The target is a type II toxin-antitoxin system RelE/ParE family toxin from Enterobacterales.

Target sequence: MKEQLDIEYTATAKNTLVEIIRHLKANNVPPMPVVGEIITAFEARVSQFSTGCQICPELLKLGCDKYRECNTVNGYRVIYSLEDSLITVHAFLAQKQDIQQILFNRLIAP

Starting nanobody binder, numbered sequentially along its chain: QVQLVESGGGLVQAGGSLRLSCAASGFKGRYTRNRWYRQAPGKEREWVAAIFFNIDLMYYADSVKGRFTISRDNAKNTVYLQMNSLKPEDTAVYYCNVFTLTRSGSRQEYWGQGTQVTVSA

Predicted structure:
């Protein structure tokens, strides 16, 4: 019998999403369609296959296999972990963001 | 099955306040966000406000920012739109919109029938 997955978002995830919203507004892009699609695409993907996204390659090279990344529309990346049927979202990354900087500032310093 | 019950519309003078409610029931799947839209006569439906439940993120159209507040009653599956400092330009039918996501990843979107808000000068 499969258990239903729960999805939770950390304060770091919320903060990174707010930064994406700020950037979109600064470039005169309406943020709500973009944000809605990021969240919807991510949640749809992990509801279908909770381990279907690859382990984050940058973190794996550092010896950490706890975090996966889901690539969504327009190149946004969602960093999450899975433990005991709970999906925890740790960050939303814009295309080509430096993940090492995010590691120190957002994932490692909760 | 799925039911959205909107209430709180009415006639109010400019500068006044109204509180719209959207009570949701009968959903299958995960209830992820609620949005408010409005449609004035002769205009296209426009987005007003959104709340994303799990991430606790609220966002507003520029035309209503600072005047409208979206909120949720955690116990009742009800979302509110508090509308303050109303202007005649806010006159419209206001629609509640609910978005759910099934376990299989299917996206489901539901609309209420709308509630009329009329702001007189």
């Amino acid at each position: 019998m499969k258990e239903q997955l729960d999805i939770e978002y950390t304060a770091t995830a919320k903060n990174t999403l707010v930064e994406i919203i700020r950037h979109l507004k600064a470039n005169n892009v309406p943020p709500m369609p973009v944000v809605g699609e990021i969240i919807t695409a991510f949640e749809a993907r992990v509801s279908q296959f909770s381990t279907g996204c690859q382990i984050c390659p940058e973190l794996l090279k550092l010896g950490c296999d706890k975090y996966r990344e889901c690539n969504t529309v327009n190149g946004y990346r969602v960093i999450y972990s899975l433990e005991d049927s709970l999906i925890t979202v740790h960050a939303f990354l814009a295309q080509k963001q430096d993940i090492q900087q995010i590691l120190f500032n957002r994932l490692i310093a909760p | 099955q799925v039911q959205l019950v909107e209430s709180g519309g009415g006639l109010v003078q400019a500068g006044g306040s109204l509180r719209l409610s959207c009570a949701a029931s009968g959903f299958k799947g995960r209830y992820t966000r609620n949005r408010w839209y409005r449609q004035a006569p002769g205009k296209e439906r426009e987005w007003v406000a959104a709340i994303f439940f799990n991430i606790d993120l609220m966002y507003y159209a520029d035309s209503v920012k600072g005047r409208f507040t979206i909120s949720r009653d955690n116990a009742k599956n009800t979302v509110y739109l508090q509308m303050n400092s109303l202007k005649p330009e806010d006159t419209a039918v206001y629609y509640c919109n609910v978005f759910t996501l099934t376990r299989s990843g299917s996206r489901q979107e539901y609309w209420g029938q709308g509630t009329q808000v009329t702001v007189s000068a």

Every structure and every effect on binding here is a computed prediction, presumably a reasonable guess but never a measurement.

What does R30S/F52L/Y59W do to the starting binder? R30 in CDR1 rests on target I7, while in CDR2, F52 covers target M32, V35, G36 and I39, and Y59 lies against target I21, K25, P31 and M32. The variant is predicted to bind far worse, and no reliable pose emerges. Shrinking one aromatic side chain and enlarging another may spoil the fit to this largely hydrophobic helical surface, though no single swap can be blamed.

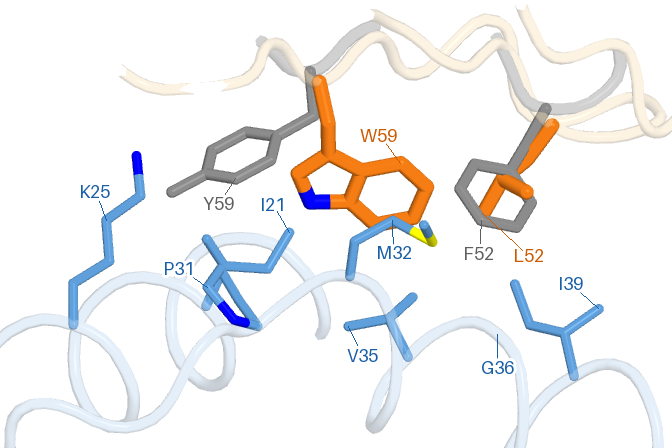
Y59W and F52L near target I21, M32, V35 and I39, with old side chains in gray, new ones in orange and target residues in blue. Here and below, any dashes link polar atoms that lie close in one sampled model; only those that persist from model to model count as bonds in the text.

How does the binder take I55L/L101V/R107V? I55 in CDR2 sits against target Y9, K14 and F92. In CDR3, L101 touches target E43 and A44, and R107 leans on target T40 and forms a salt bridge with target E37. Predicted binding is about the same, so the starting design remains the incumbent. L55 trades F92 for target L17 and I39, V101 keeps its predecessor's partners, and V107 holds only T40. The salt bridge seems dispensable, at least in this combination.

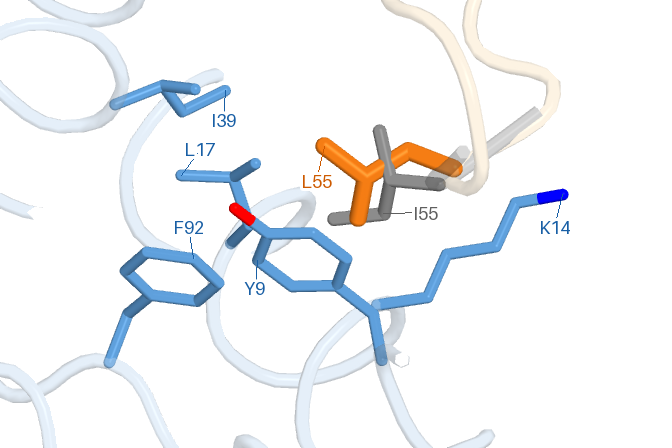
I55L among target Y9, K14, L17, I39 and F92.

What about A50K/L101Y/R107K? Binder A50 in CDR2 only grazes target M32, while L101 and R107 lie along the helix bearing target E37, T40, E43 and A44. These swaps are predicted to diminish binding greatly, leaving no dependable model of the complex. A long, charged lysine beside M32 or a bulky ring at 101 could crowd the interface, but the effects cannot be separated.

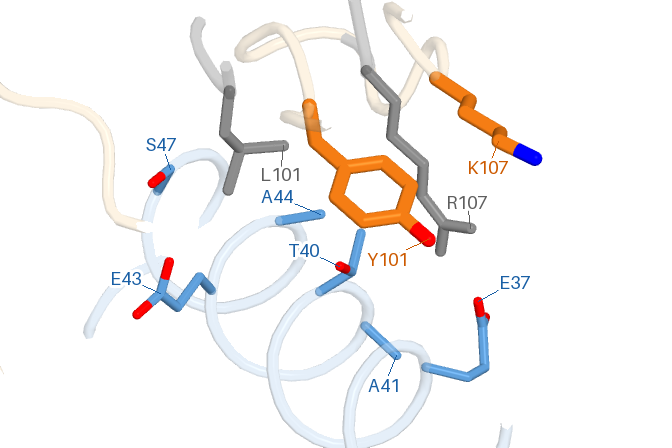
L101Y and R107K, laid onto the incumbent's pose, near target E37, T40, E43 and A44.

Where does I55N/G105M/R107K lead? Binder I55 nestles by target Y9, K14 and F92, G105 in CDR3 brushes target A44, and R107 pairs with target E37. The variant is predicted to bind much worse and cannot be placed with confidence. Polar asparagine may suit the greasy site at 55 poorly, and methionine may restrict a loop that glycine leaves flexible. R107K, shared with the previous variant, is also a suspect.

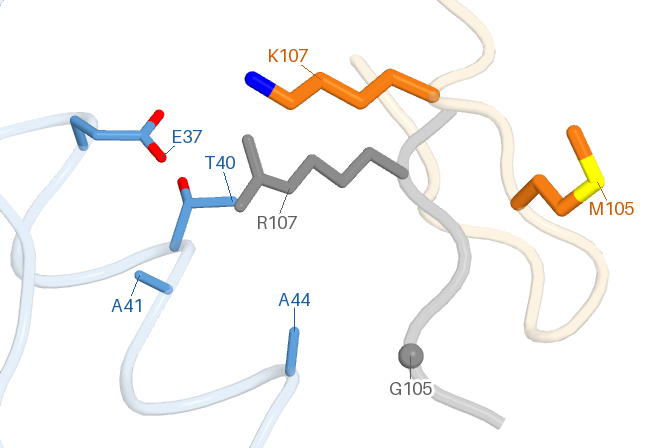
G105M and R107K, overlaid on the incumbent's pose, beside target E37, T40, A41 and A44.

Does S104G matter, given that this CDR3 serine makes only glancing contact with target Q48? Binding is predicted to be essentially unchanged, and the swap is not kept. Glycine skims Q48 too, which suggests that the serine hydroxyl contributes little.

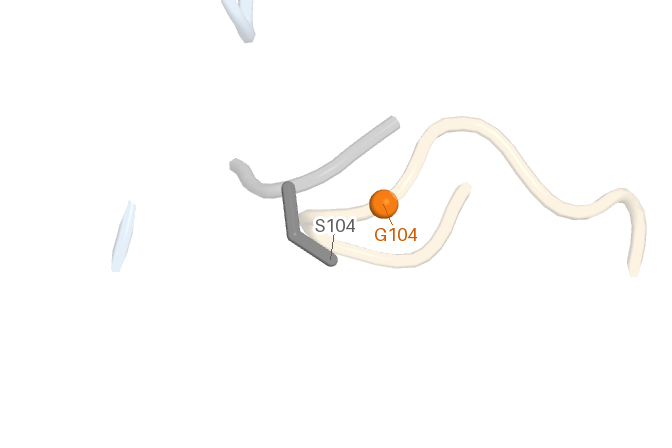
S104G, with no target residue close enough to be drawn.

What follows from I55Q/F99L, which replaces the binder isoleucine next to target Y9, K14 and F92 and the CDR3 phenylalanine resting on target T40? The pair is predicted to diminish binding sharply, with no trustworthy pose. Both variants with an amide at 55 have now fared badly, whereas the one with leucine held level. That points to a need for hydrophobic packing there, although other swaps came along each time.

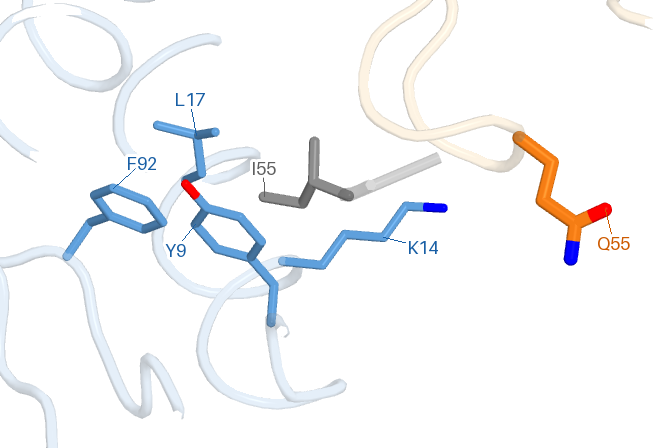
I55Q, placed on the incumbent's pose, among target Y9, K14, L17 and F92.

How does R30Q/D56Q/L57Y compare? Binder R30 touches target I7, and in CDR2, D56 makes a backbone hydrogen bond with target K14 while L57 meets target I21. The variant is predicted to bind about as well as the incumbent, which stays. Q30 merely brushes target Q4, Q56 has no lasting partner, and Y57 still meets I21. Either the lost contacts are worth little in this design or the new ring offsets them.

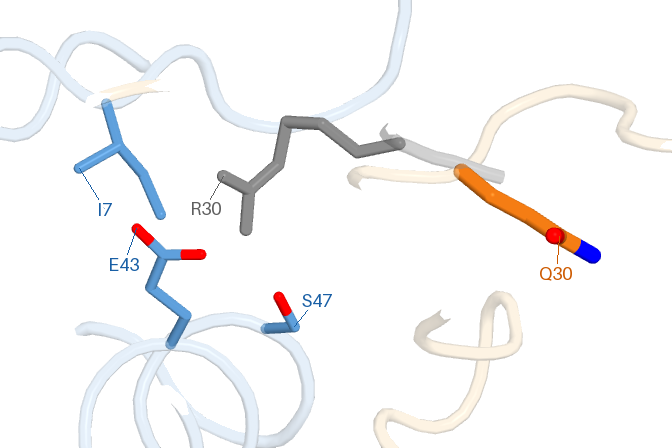
R30Q near target I7, E43 and S47.

And L57F by itself, at the binder leucine that touches target I21? This swap is predicted to boost binding, and the variant becomes the incumbent. The phenyl ring spreads across target L17, V18 and I21, probably burying more of that hydrophobic helix face than leucine can. Elsewhere, the backbone hydrogen bond to target K14 passes from binder D56 to I55, binder N54 reaches target E43, and binder R103 reaches target K2.

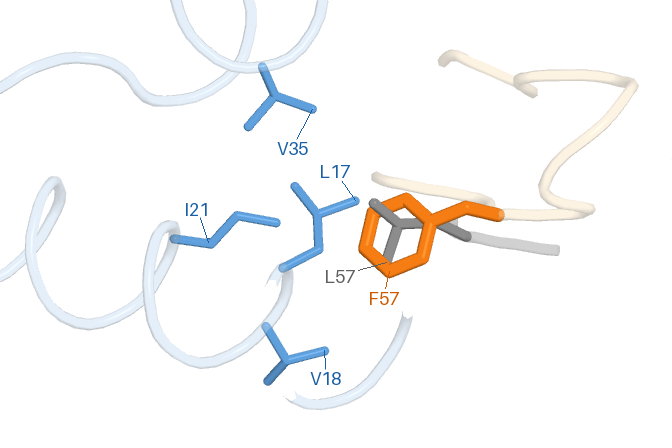
L57F beside target L17, V18, I21 and V35.

What comes of G105N, at the CDR3 glycine that just reaches target A44? The variant is predicted to bind worse and is dropped. Asparagine only skims target A44 and Q48, while binder L101 shifts from target E43 to T40 and binder R103 loses target K2. The loop may depend on the backbone freedom of glycine, which would also fit the earlier result with methionine here.

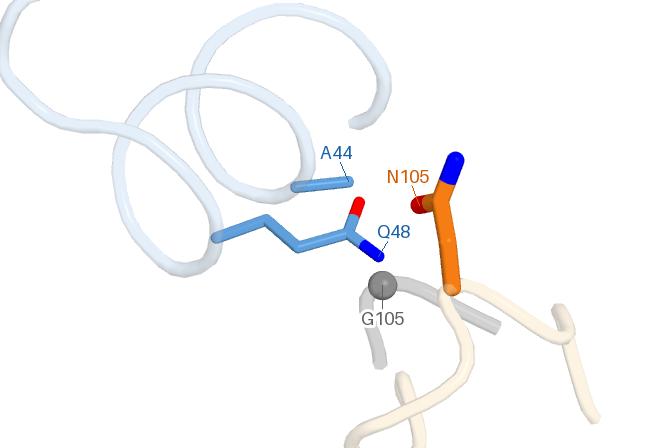
G105N near target A44 and Q48.

What is the effect of T32V/L101V/R107I? Binder T32 in CDR1 hardly reaches target E43, L101 rests on target E43 and A44, and R107 has its salt bridge to target E37 and its contact with target T40. Together the swaps are predicted to boost binding, and all are carried forward. V32 settles on T40 and E43, V101 keeps A44, and I107 spans T40 and A44. Binder R30 also regains target I7, and binder A50 closes on target M32.

Branched hydrocarbon side chains plausibly suit a helix face where threonine and alanine offer methyl groups. Since the earlier variant with L101V and R107V held level, V32 or the longer I107 may make the difference, but neither is tested alone.

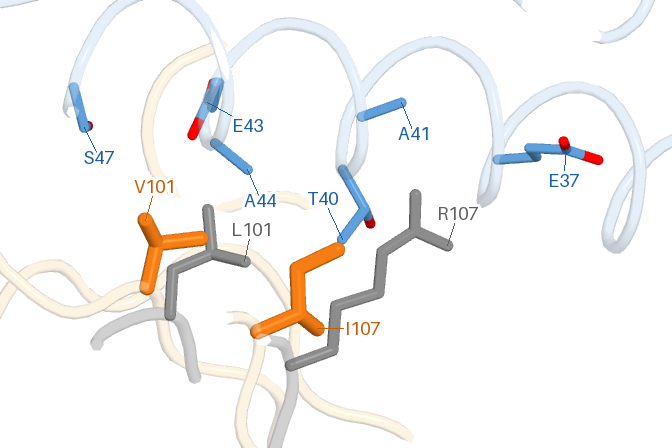
L101V and R107I along target E37, T40, E43 and A44.

Does K28T/N54K/S104G change the picture? Binder K28 in CDR1 has no regular target partner, N54 in CDR2 touches target Y9 and hydrogen bonds to target E43, and S104 grazes target Q48. Predicted binding holds about level, and the incumbent stands. K54 keeps Y9 and gives up E43 for a salt bridge with target D6, while T28 and G104 add nothing new. One polar interaction may simply be replacing another of similar worth.

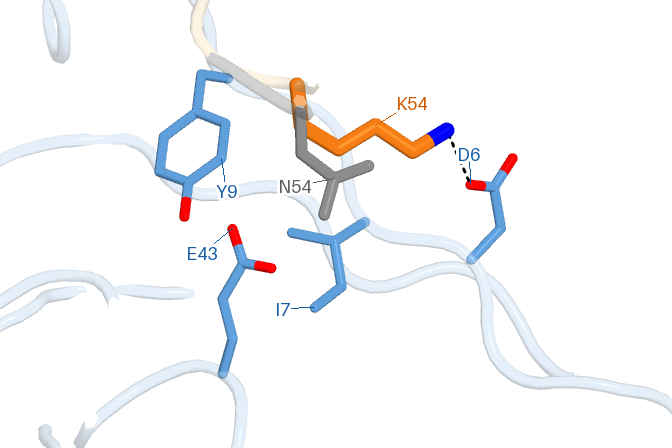
N54K among target D6, I7, Y9 and E43.

How does V32Y/F52T/Y59F fare? Binder V32 sits on target T40 and E43, F52 covers target M32, V35, G36 and I39, and Y59 now lies against target I21, P31 and M32. The variant is predicted to bind far worse, with no convincing pose. Threonine is probably too small to replace the ring at 52, though extra bulk at 32 or the missing hydroxyl at 59 could also contribute.

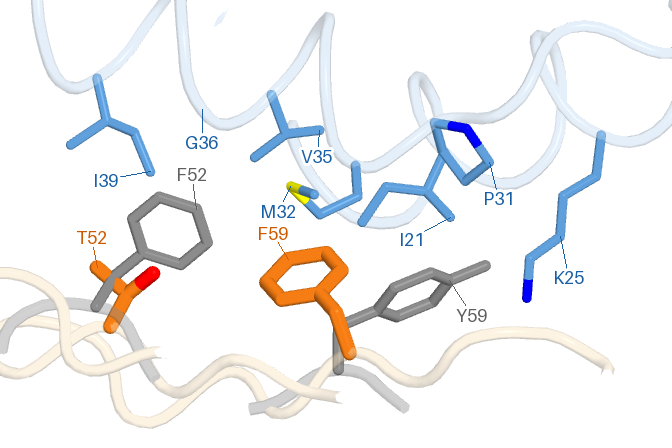
Y59F and F52T near target I21, P31, M32, V35 and I39.

What happens with Y31R, where the binder's CDR1 tyrosine makes only light contact with target E43? This lone swap is predicted to diminish binding severely, and the complex no longer models reliably. So faint a contact does not explain the result. The tyrosine may support the shape of the binder's loops, or another positive charge may be unwelcome near binder R30 and R33.

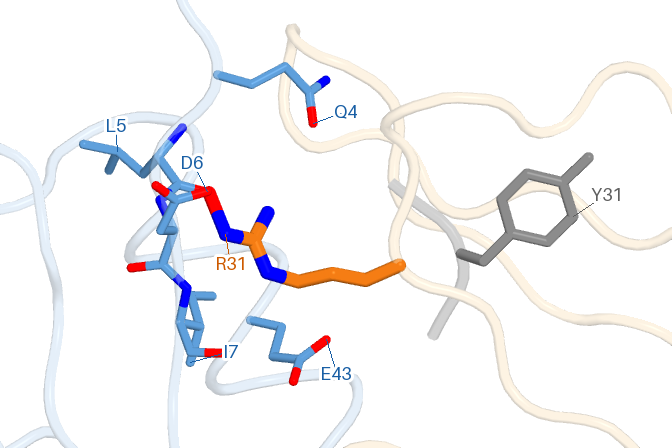
Y31R near target Q4, L5, D6, I7 and E43.

What of G29A/F99V? Binder G29 in CDR1 makes no consistent contact with the target, and F99 by now only brushes target T40. The variant is predicted to bind much as the incumbent does and is not adopted. A29 stays clear of the target and V99 still brushes T40. The ring at 99 thus seems unnecessary here, which casts more suspicion on I55Q in the earlier I55Q/F99L pair.

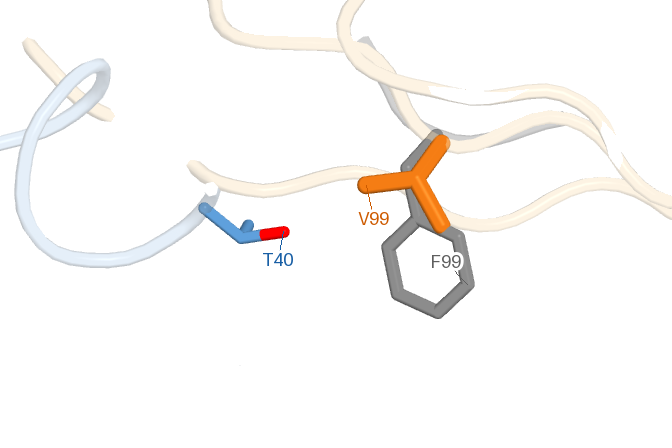
F99V beside target T40.

What does F57Y/Y59Q bring? Binder F57 lies across target L17, V18 and I21, and Y59 across target I21, P31 and M32. The pair is predicted to bind far worse. Y57 keeps V18 and I21 but loses L17, and Q59 retains only M32. Because an earlier variant accepted tyrosine at 57, the likelier cause is losing the broad ring at 59, though the added hydroxyl may share the cost.

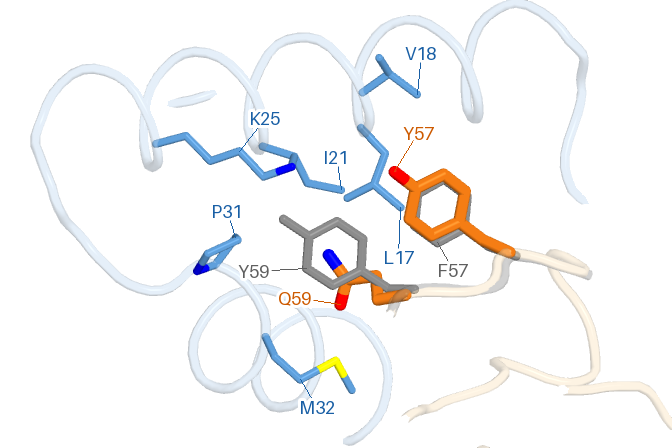
F57Y and Y59Q against target L17, V18, I21, P31 and M32.

What is the verdict on N34L/N54K? Binder N34 in CDR1 has no stable contact with the target, and N54 touches target Y9 and hydrogen bonds to target E43. This variant is predicted to bind better and takes over as the incumbent. K54 again rests on Y9 and forms a salt bridge with target D6, L34 stays away from the target, and binder A50 loosens from target M32.

The contacts alone do not account for the gain, since the same salt bridge appeared in a variant that held level. Leucine may firm up the binder's own core beneath CDR1, but it is not tested apart from N54K.

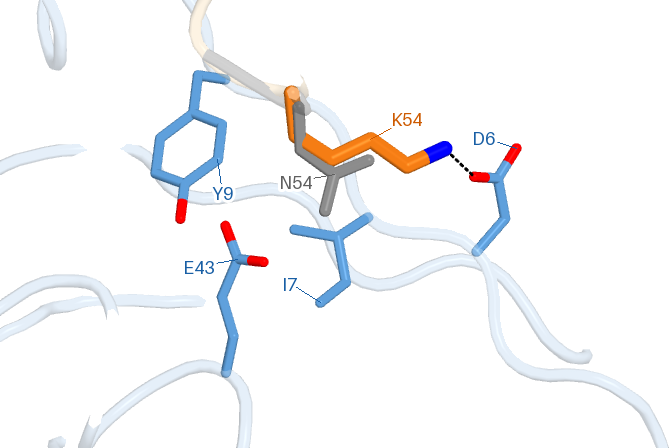
N54K near target D6, I7, Y9 and E43.

Where does F52R/Y59I/R103G leave the binder? F52 and Y59 flank target M32 and cover the hydrophobic surface around it, and R103 in CDR3 makes a backbone hydrogen bond with target K2. The swaps are predicted to diminish binding drastically, and no credible pose is found. Burying a charge against target V35 and I39 is probably costly, and the variant also gives up the ring at 59 and may loosen CDR3.

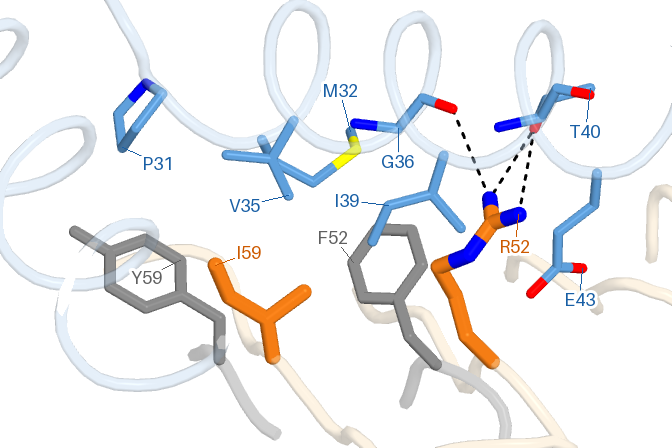
F52R and Y59I near target P31, M32, V35, G36 and I39.

How does R30K/F57G turn out? Binder R30 now rests on target I7 and hydrogen bonds to target S47 and the backbone of target L5, while F57 covers target V18 and I21. The variant is predicted to bind worse and is set aside. K30 barely reaches L5, and G57 loses steady contact altogether. The binder's F52 also slips from target M32, its Y59 from target P31, and its K54 from the salt bridge with target D6. Removing the ring likely unsettles CDR2, and lysine may be unable to reproduce arginine's spread of hydrogen bonds.

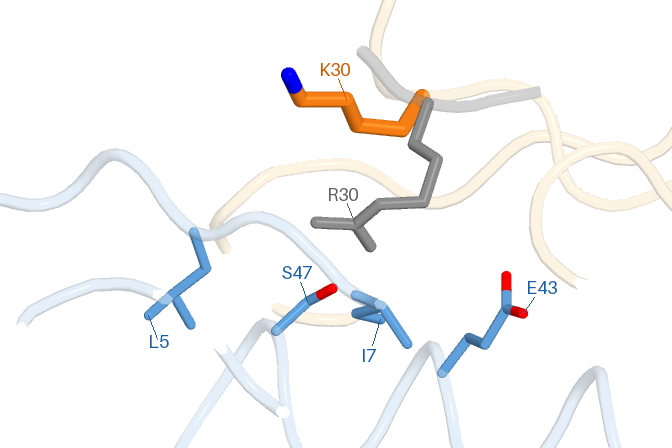
R30K near target L5, I7, E43 and S47.

The best design overall carries T32V/N34L/N54K/L57F/L101V/R107I. It is predicted to bind far better than the starting nanobody, with a confidently modelled interface.

Final binder sequence: QVQLVESGGGLVQAGGSLRLSCAASGFKGRYVRLRWYRQAPGKEREWVAAIFFKIDFMYYADSVKGRFTISRDNAKNTVYLQMNSLKPEDTAVYYCNVFTVTRSGSIQEYWGQGTQVTVSA

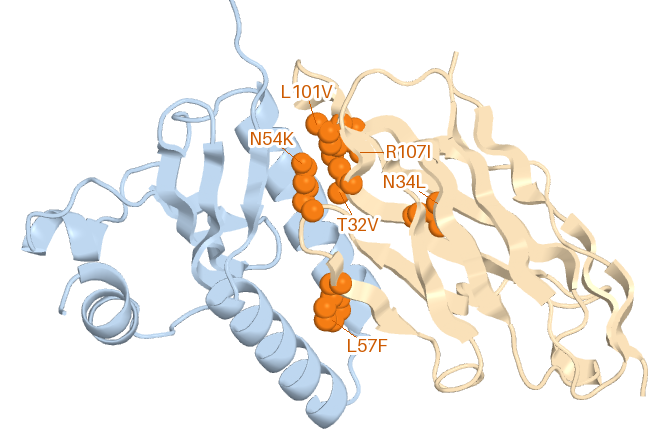
The whole final complex, with the target in pale blue, the binder in pale orange and the side chains that differ from the start as orange spheres.

What, then, does this target want from a binder? The predictions favor a hydrophobic CDR2 above all: F52 over target M32, V35, G36 and I39, isoleucine or leucine at 55 by target Y9 and K14, F57 on target V18 and I21, and Y59 on target I21, P31 and M32. Framework W47 adds to the cover on M32. Of these, only phenylalanine at 57 has a gain shown by a lone swap.

Along the target's T40, E43 and A44, the predictions favor compact, branched hydrophobic residues at binder positions 32, 101 and 107, with no need for the salt bridge to target E37. At the rim, binder R30 and K54 supply polar links to target L5, S47 and D6, and the K54 design does best with leucine at 34. Binder positions 28, 29, 99 and 104 appear more forgiving.

The predictions argue against replacing binder Y31 with arginine or G105 with a larger residue, even though both hardly touch the target. On the evidence of combined swaps, they also discourage polar side chains at 55, stripping the side chain from 57, and disturbing F52 or Y59, since every variant that alters either ring is predicted to bind far worse.